The target is a thioredoxin fold domain-containing protein from Bacteroidota.

Target sequence: MILGSLVLSSHCFSQLKEYSFPEIDSLQQVEPRKTVVFIHTSWCTYCSMMNKSVFGDEKIADILNEKYYYVPLDAEGEKNIDFAGKTFKFIPNGMNTGIHELATALGTIDGKLSYPTLVILNEKYEIVFQYGGLLDRESVKEILLN

Starting antibody Fv, numbered sequentially along each chain: VH: QVQLQESGAEVMKPGASVKISCKATGYTFTNYFMEWVKQRPGHGLEWIGEIDPDIGKAYYNEKFKGKATFTADTSSNTAYMQLSSLTSEDSAVYYCARGSNYLLYWGQGTTLTVSS VL: DIELTQSPATLSVTPGDSVSLSCRASQSIDMLLHWYQQKSHESPRLLIKYANTLESGIPSRFSGSGSGTDFTLSINSVETEDFGMYFCQQSSDSTYTFGGGTKLEIK

The two are predicted to dock like this:
């Protein structure tokens, strides 16, 4: 007998809900939304600044929670990611360096991947927006409302 | 040309309420946050909070909750700040500004004087 | 709230001098620090965003530096139109705060 805990997850609009790529595959079947992917690394200063000033801002979080699936993607993350019927892997390119396949696939602009990169996917996982660099919250709000 | 035009100076009695307006031109009003800032002589600048005109949702500095109420009218591209239960501490210049992580475009300021 | 402390409160200089204004944050705010000028009877004007990025239309004699908790606004060869108040502002969290200001005056 499995006791189902009715945990009412408090998905507060003041705090940004983060999704994983496999979750999005399931959610798109029942509640289609565009996906915002934030491609970052742990050492990226501009990424840290955007996390504080944009994604940590409750006003931007409210927009994202209502209209999008938000997915942070560590470009140097080593875990396999299942998404859109494929498995994406970390690809070593040196002794202690490498780039995750999914970051390359989503974030490469004119042959280069930089950090941070903001990507928007439509409900069919087509890229409809890409930008590499620091964005202020008014630029992000304008992007999200288009 | 982005412009923010605030309503004129106000002289009010203690205990009253006042509504300050900020009319926006030169940009898509609903695409940007509108900020409100208080400036008292000797007290510098204080961020009061902001409103998202797209959804009409306001966000307040905790110090101003219960004092300030923000609204926006998208048909006239005008943001409003209401100050309630006025005291002499509310005498200040009030600015609207178009919001980002920094404040690039400012209104001209509205002077509020609260006196008997 | 993140507290910003500006020093000195007043700085008296002759046109042509080079000056530095300080802003110190009560905790690390990375480079999420912005600088404003306010002349008498005017609204504030943005000078520097993200600690060191000069806003369009601002003269190149203005520059900013710093990260973490300690920030500096520098004016190379002060001009007569530069006198007024200078404020710093942080955007590291949802509640924005300003420094108390530095008055730059002629003497």

All structures and binding outcomes here are predictions from modeled complexes, not measurements.

## VL position 92

Problem: What does swapping VL serine 92 to alanine, in CDR-L3, do to predicted binding?

Solution: Computed binding goes up, and this variant becomes the reference for further swaps. Serine and alanine both only graze target Lys52. The hydroxyl appears dispensable, but the contacts do not explain the gain.

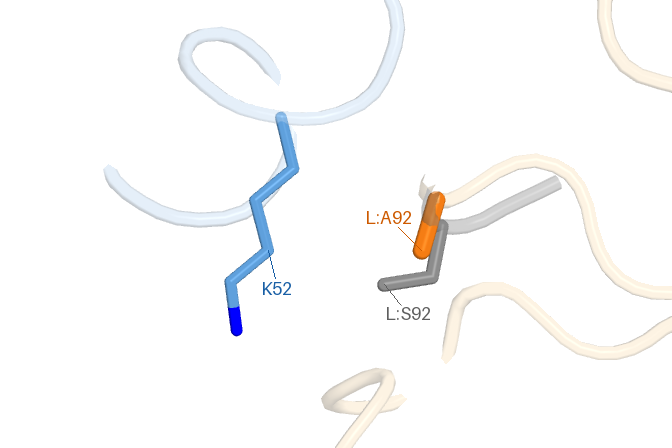
VL serine 92 to alanine beside target Lys52, with the old side chain gray, the new one orange and target residues blue. Each close-up shows one of several predicted models, with close polar atoms joined by dashes; the text follows the consensus of the predictions, so the two can differ.

## VH positions 32 and 101

Problem: How does the reference respond to VH tyrosine 32 to serine in CDR-H1, together with VH asparagine 101 to aspartate in CDR-H3?

Solution: The pair brings a predicted gain and is carried into the new reference. Tyr32 lay against target Glu138 and hydrogen-bonded to Glu142. Ser32 instead hydrogen-bonds to Glu138, and its backbone bonds to target Lys141, a link that VH Asn31 gives up.

Asp101, like the asparagine, rests on target Asp136 and bonds to the Arg137 backbone, while its bond to Ser53 shifts off that residue's backbone. Nearby, VH Ser100 gains hydrogen bonds to the backbone of target Arg137 and Glu138. Small polar residues may let these loops settle closer, though neither swap can be credited alone.

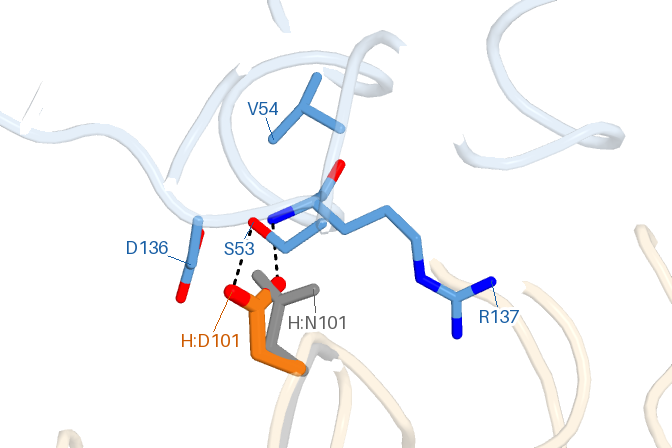
VH asparagine 101 to aspartate among target Ser53, Asp136 and Arg137.

## VH positions 31 and 32

Problem: What follows from VH asparagine 31 to glutamate and VH serine 32 to leucine, both in CDR-H1?

Solution: Computed binding drops sharply. Asn31 rested against target Glu142, where Glu31 now brings like charges together. Leu32 touches target Glu138 and Glu142 but cannot supply serine's hydrogen bond to Glu138, and VH Thr30 loses its backbone bond to target Lys141. This acidic stretch of helix probably suits neutral polar partners better, although the two effects cannot be separated.

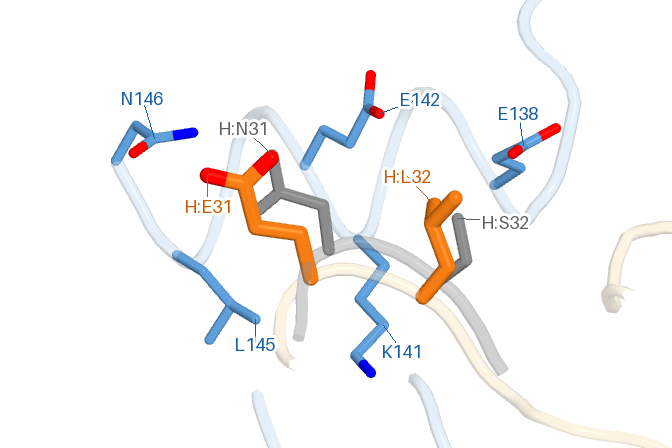
VH asparagine 31 to glutamate and serine 32 to leucine near target Glu138, Lys141 and Glu142.

## VL position 32

Problem: How does VL leucine 32 to histidine fare in CDR-L1?

Solution: It is computed to be strongly unfavorable. Leu32 nestles against target Met49, Lys52 and Ser53, while the histidine variant cannot be placed reliably on the target. A flat, polar ring may be a poor substitute for a branched hydrocarbon against methionine and the carbon chain of lysine.

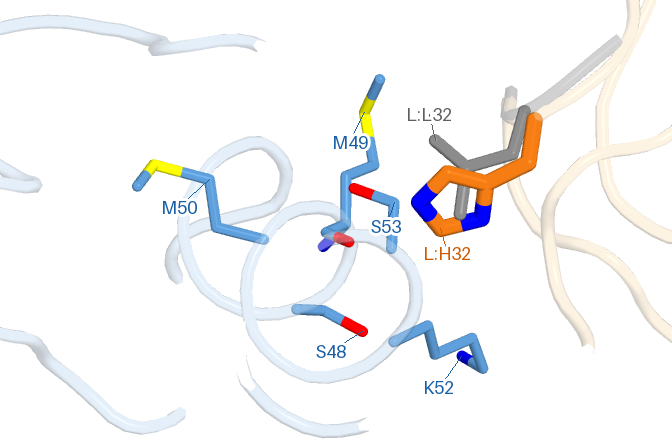
VL leucine 32 to histidine, overlaid on the reference pose near target Met49, Lys52 and Ser53.

## VH position 101

Problem: What happens with VH aspartate 101 to isoleucine in CDR-H3?

Solution: The result is a large predicted loss. Asp101 hydrogen-bonds to target Ser53 and the Arg137 backbone, and the model finds no dependable arrangement with isoleucine. Aspartate and the original asparagine can both accept hydrogen bonds, so a hydrocarbon side chain probably leaves these polar target groups without a partner.

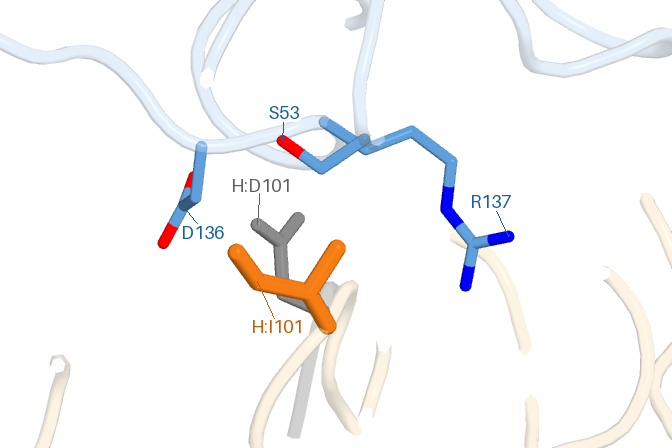
VH aspartate 101 to isoleucine beside target Ser53, Asp136 and Arg137.

## VH positions 52 and 59

Problem: In CDR-H2, what is the effect of VH aspartate 52 to phenylalanine with VH tyrosine 59 to arginine?

Solution: Computed binding falls steeply, and the complex becomes uncertain. Asp52 formed a salt bridge with target Lys141, which phenylalanine cannot do. Tyr59 lay along target Glu58 and Lys59 and hydrogen-bonded to Asp62. Arginine might pair with those acids, but it also brings positive charge toward the lysine. Either swap could be responsible.

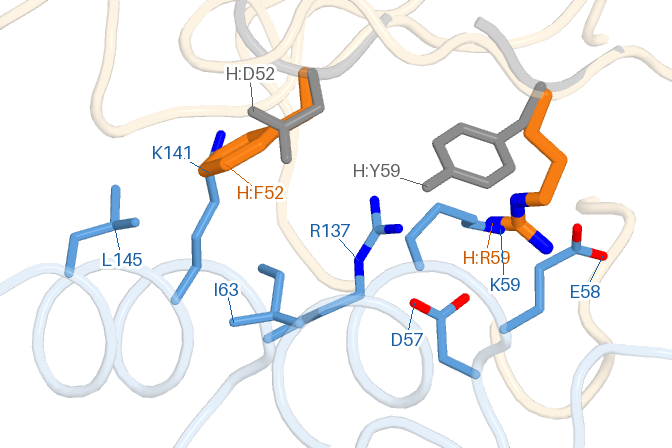
VH aspartate 52 to phenylalanine and tyrosine 59 to arginine, overlaid on the reference pose near target Glu58, Lys59 and Lys141.

## VL positions 32 and 50

Problem: What comes of pairing VL leucine 32 to lysine in CDR-L1 with VL tyrosine 50 to phenylalanine in CDR-L2?

Solution: A large loss is predicted, with no trustworthy model of the complex. Leu32 and Tyr50 both covered target Met49, with the tyrosine also reaching Leu134. Lysine would put a charge on this hydrophobic patch, next to target Lys52. Phenylalanine keeps the ring, so lysine seems the likelier cause, but the pair cannot establish that.

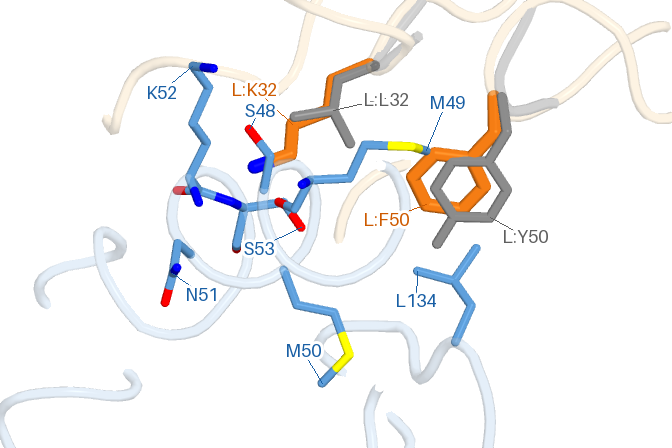
VL leucine 32 to lysine and tyrosine 50 to phenylalanine, overlaid on the reference pose near target Met49, Lys52 and Leu134.

## VL position 50

Problem: What does VL tyrosine 50 to leucine do on its own?

Solution: Computed binding goes far down. Tyrosine pressed against target Met49 and Leu134, whereas the shorter leucine only brushes them. VH Ser100 also loses its packing on target Asp136 and its bond to the Arg137 backbone. Hydrophobicity alone seems insufficient here, and the ring's reach may help seat CDR-H3 too.

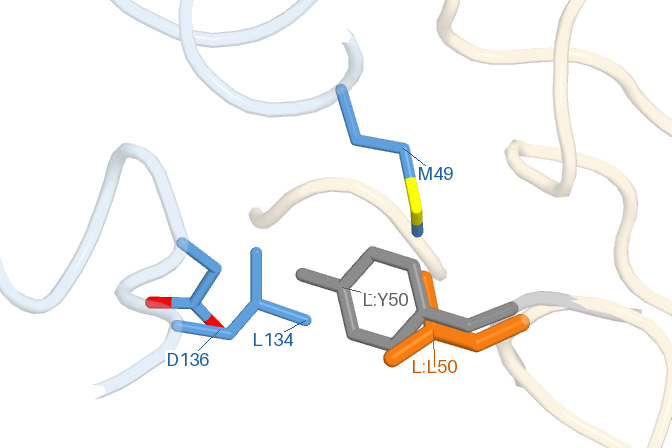
VL tyrosine 50 to leucine beside target Met49, Leu134 and Asp136.

## VL positions 92 and 94

Problem: How does CDR-L3 take VL alanine 92 to glutamine plus VL serine 94 to tryptophan?

Solution: The combination is computed to be highly unfavorable. Gln92, like alanine, hardly meets target Lys52. Ser94 hydrogen-bonded to the backbone of target Glu58 and, through its own backbone, to Lys59, but Trp94 holds no lasting contact. VL Asp30 also slips off target Met49. The bulky ring may not fit where serine did, though glutamine could share the blame.

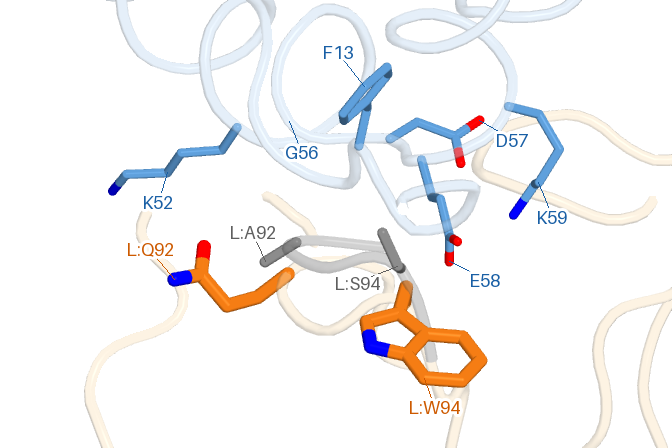
VL alanine 92 to glutamine and serine 94 to tryptophan near target Lys52, Glu58 and Lys59.

## VH positions 54 and 98

Problem: Where do VH aspartate 54 to arginine in CDR-H2 and VH arginine 98 to lysine in CDR-H3 leave predicted binding?

Solution: It goes down substantially. Arg54 still touches target Leu145, and Lys98 keeps the salt bridge to target Glu138, so the direct contacts explain little. Elsewhere, VH Phe33 loses target Ile60, VL Asp30 loses Met49, and VL Ser94 loses its bond to the Glu58 backbone. Reversing the charge near target Lys67 and Lys141 might shift the whole fit.

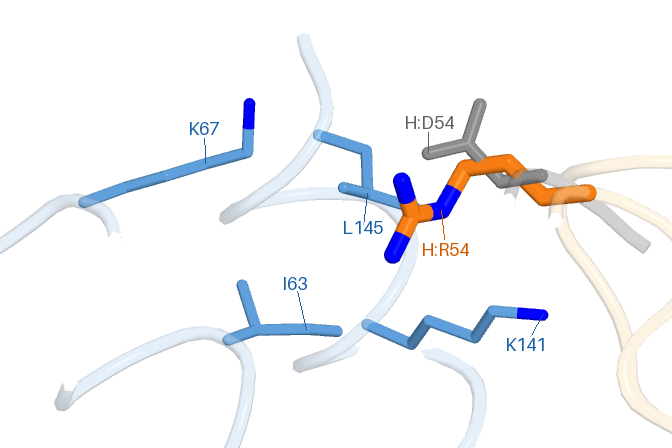
VH aspartate 54 to arginine near target Lys67, Lys141 and Leu145.

## VL position 30

Problem: What changes with VL aspartate 30 to serine in CDR-L1?

Solution: Computed binding holds about level, and the reference keeps aspartate. Asp30 hydrogen-bonded to target Ser48, touched Met49 and formed a salt bridge with Lys52. Ser30 merely skims target Thr45, Met49 and Lys52. The lost bonds may be worth little because water competes for the same polar groups.

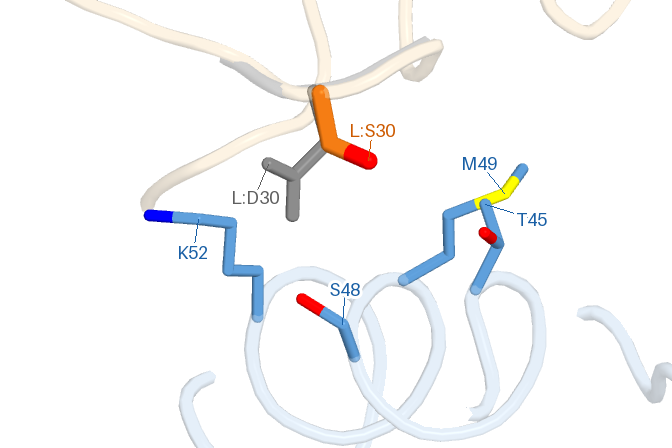
VL aspartate 30 to serine beside target Thr45, Ser48, Met49 and Lys52.

## VH positions 33 and 102

Problem: What results from VH phenylalanine 33 to isoleucine in CDR-H1 with VH tyrosine 102 to serine in CDR-H3?

Solution: The predicted loss is large, and the binding geometry is left in doubt. Phe33 sat among target Lys59, Ile60, Arg137 and Lys141, while Tyr102 hydrogen-bonded to target Asp136. Isoleucine lacks the broad ring face, and serine may be too short to reach the aspartate. Their separate costs are unknown.

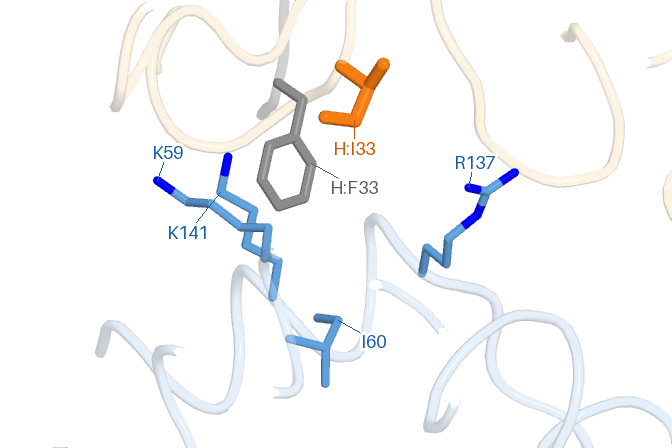
VH phenylalanine 33 to isoleucine among target Lys59, Ile60, Arg137 and Lys141.

## VH position 33

Problem: With target Lys59, Arg137 and Lys141 nearby, how does VH phenylalanine 33 to aspartate perform?

Solution: Computed binding declines steeply, and no reliable complex emerges. An acid looks complementary to these basic residues, but they already pair with VH Glu35, Glu50 and Asp52. Phenylalanine probably supplies something different: a wide nonpolar surface for their long carbon chains and for target Ile60.

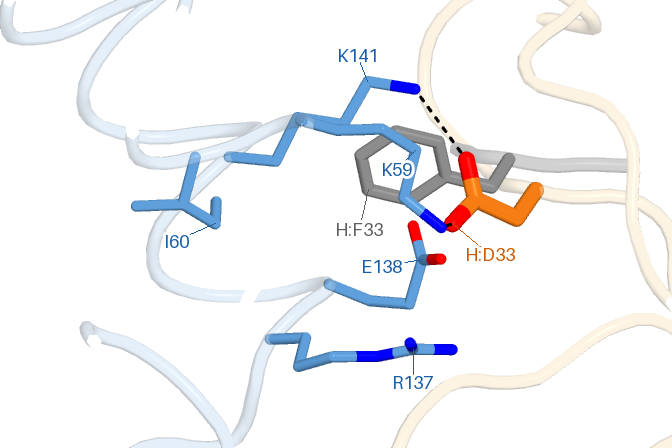
VH phenylalanine 33 to aspartate among target Lys59, Ile60, Arg137 and Lys141.

## VH position 59

Problem: What is the effect of VH tyrosine 59 to phenylalanine, which removes a hydroxyl from CDR-H2?

Solution: Predicted binding is essentially unchanged, so tyrosine stays. The ring still lies on target Glu58 but loses Lys59 and the hydrogen bond to Asp62. Other contacts fade, including the bond from VH Ser32 to target Glu138, while VH Asp101 gains a salt bridge to target Arg137. These shifts may offset each other, and the hydroxyl appears optional.

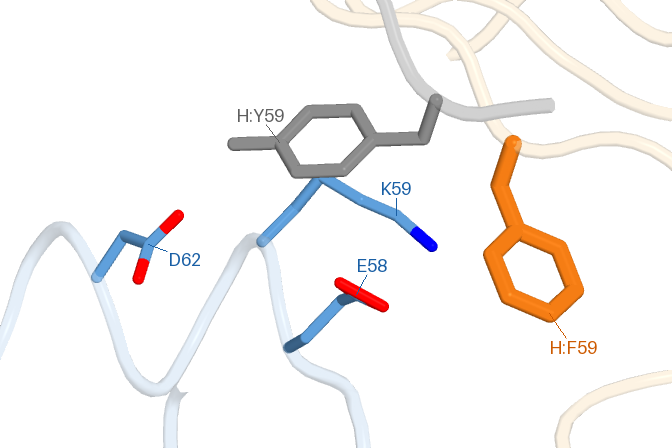
VH tyrosine 59 to phenylalanine beside target Glu58, Lys59 and Asp62.

## VL position 32

Problem: How does a larger hydrophobic residue fare, in VL leucine 32 to phenylalanine?

Solution: This swap is computed to be very unfavorable. Leucine's snug contact with target Met49, Lys52 and Ser53 gives way to an unresolved complex. Taken with the histidine and lysine variants, this suggests that the site selects for leucine's size and shape as well as its nonpolar character.

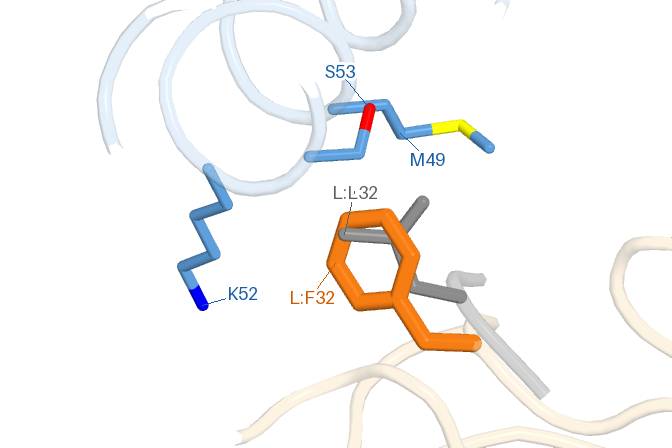
VL leucine 32 to phenylalanine beside target Met49, Lys52 and Ser53.

## VH position 100

Problem: What does VH serine 100 to glycine do in CDR-H3?

Solution: It produces a large predicted loss. Ser100 hydrogen-bonded to target Asp136 and the backbone of Arg137 and Glu138, while glycine manages only a backbone bond to Glu138. VH Tyr102 also lets go of target Asp136, and VL Asp30 of Met49. The hydroxyl probably anchors the loop where this target helix begins, and glycine's flexibility may add to the cost.

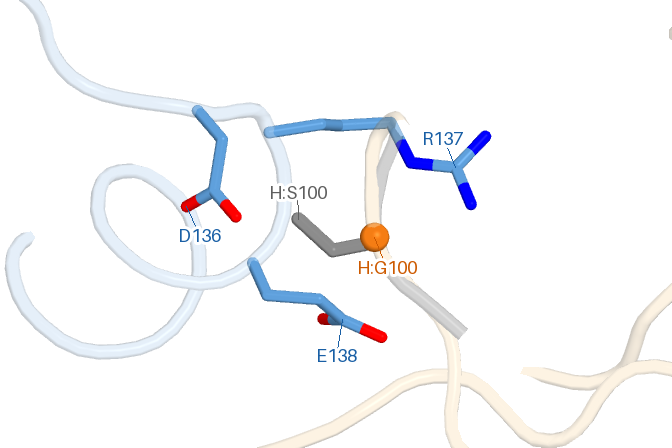
VH serine 100 to glycine beside target Asp136, Arg137 and Glu138.

## VL positions 30 and 94

Problem: What follows from VL aspartate 30 to glycine in CDR-L1 with VL serine 94 to phenylalanine in CDR-L3?

Solution: Computed binding goes down heavily. Gly30 keeps none of aspartate's contacts with target Ser48, Met49 and Lys52. Phe94 leans on target Gly56 and Asp57 but forfeits serine's hydrogen bonds to Glu58 and Lys59. Since serine is tolerated at position 30 and the Trp94 variant also suffers, the ring is the likelier cause, though glycine could loosen CDR-L1.

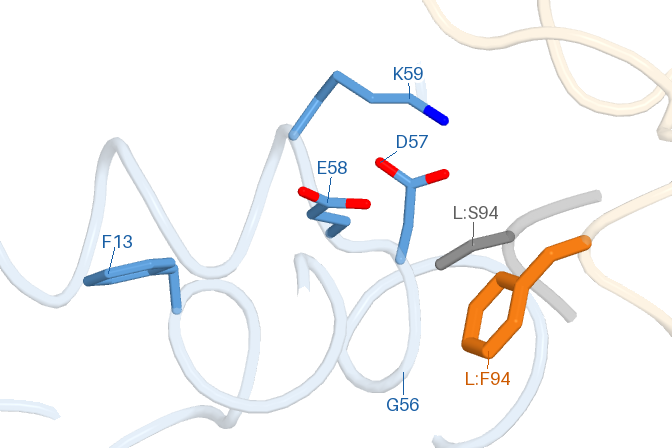
VL serine 94 to phenylalanine near target Gly56, Asp57, Glu58 and Lys59.

## What the target wants

The best design carries VL serine 92 to alanine, VH tyrosine 32 to serine and VH asparagine 101 to aspartate. It shows a large predicted gain over the start, with a confidently modeled interface.

Final sequence: VH: QVQLQESGAEVMKPGASVKISCKATGYTFTNSFMEWVKQRPGHGLEWIGEIDPDIGKAYYNEKFKGKATFTADTSSNTAYMQLSSLTSEDSAVYYCARGSDYLLYWGQGTTLTVSS VL: DIELTQSPATLSVTPGDSVSLSCRASQSIDMLLHWYQQKSHESPRLLIKYANTLESGIPSRFSGSGSGTDFTLSINSVETEDFGMYFCQQSADSTYTFGGGTKLEIK

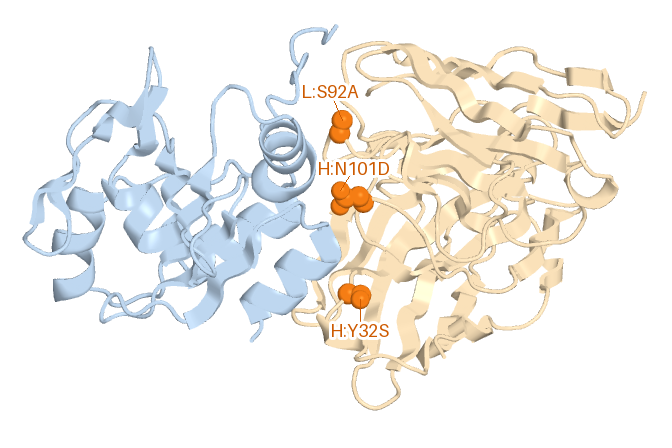
The whole final complex, with the target pale blue, the binder pale orange and the side chains that differ from the start as orange spheres.

Around target Asp136 to Glu138, the predictions favor small hydrogen-bonding side chains: VH Ser100, Asp101 and probably Ser32. They favor an aromatic ring at VH 33, amid acids that pair with target Lys59, Arg137 and Lys141. Over target Met49 they favor leucine at VL 32 and the reach of tyrosine at VL 50. Small residues seem best at VL 92 and 94, while the charge at VL 30 and the hydroxyl at VH 59 appear negotiable.

The predictions argue against rings at VL 32, a shorter side chain at VL 50, an acid at VH 33, and removing the polar groups at VH 100 or 101. Less certainly, because they come from paired swaps, they discourage bulk at VL 94, negative charge beside target Glu142, and replacing the CDR-H2 aspartates near target Lys141.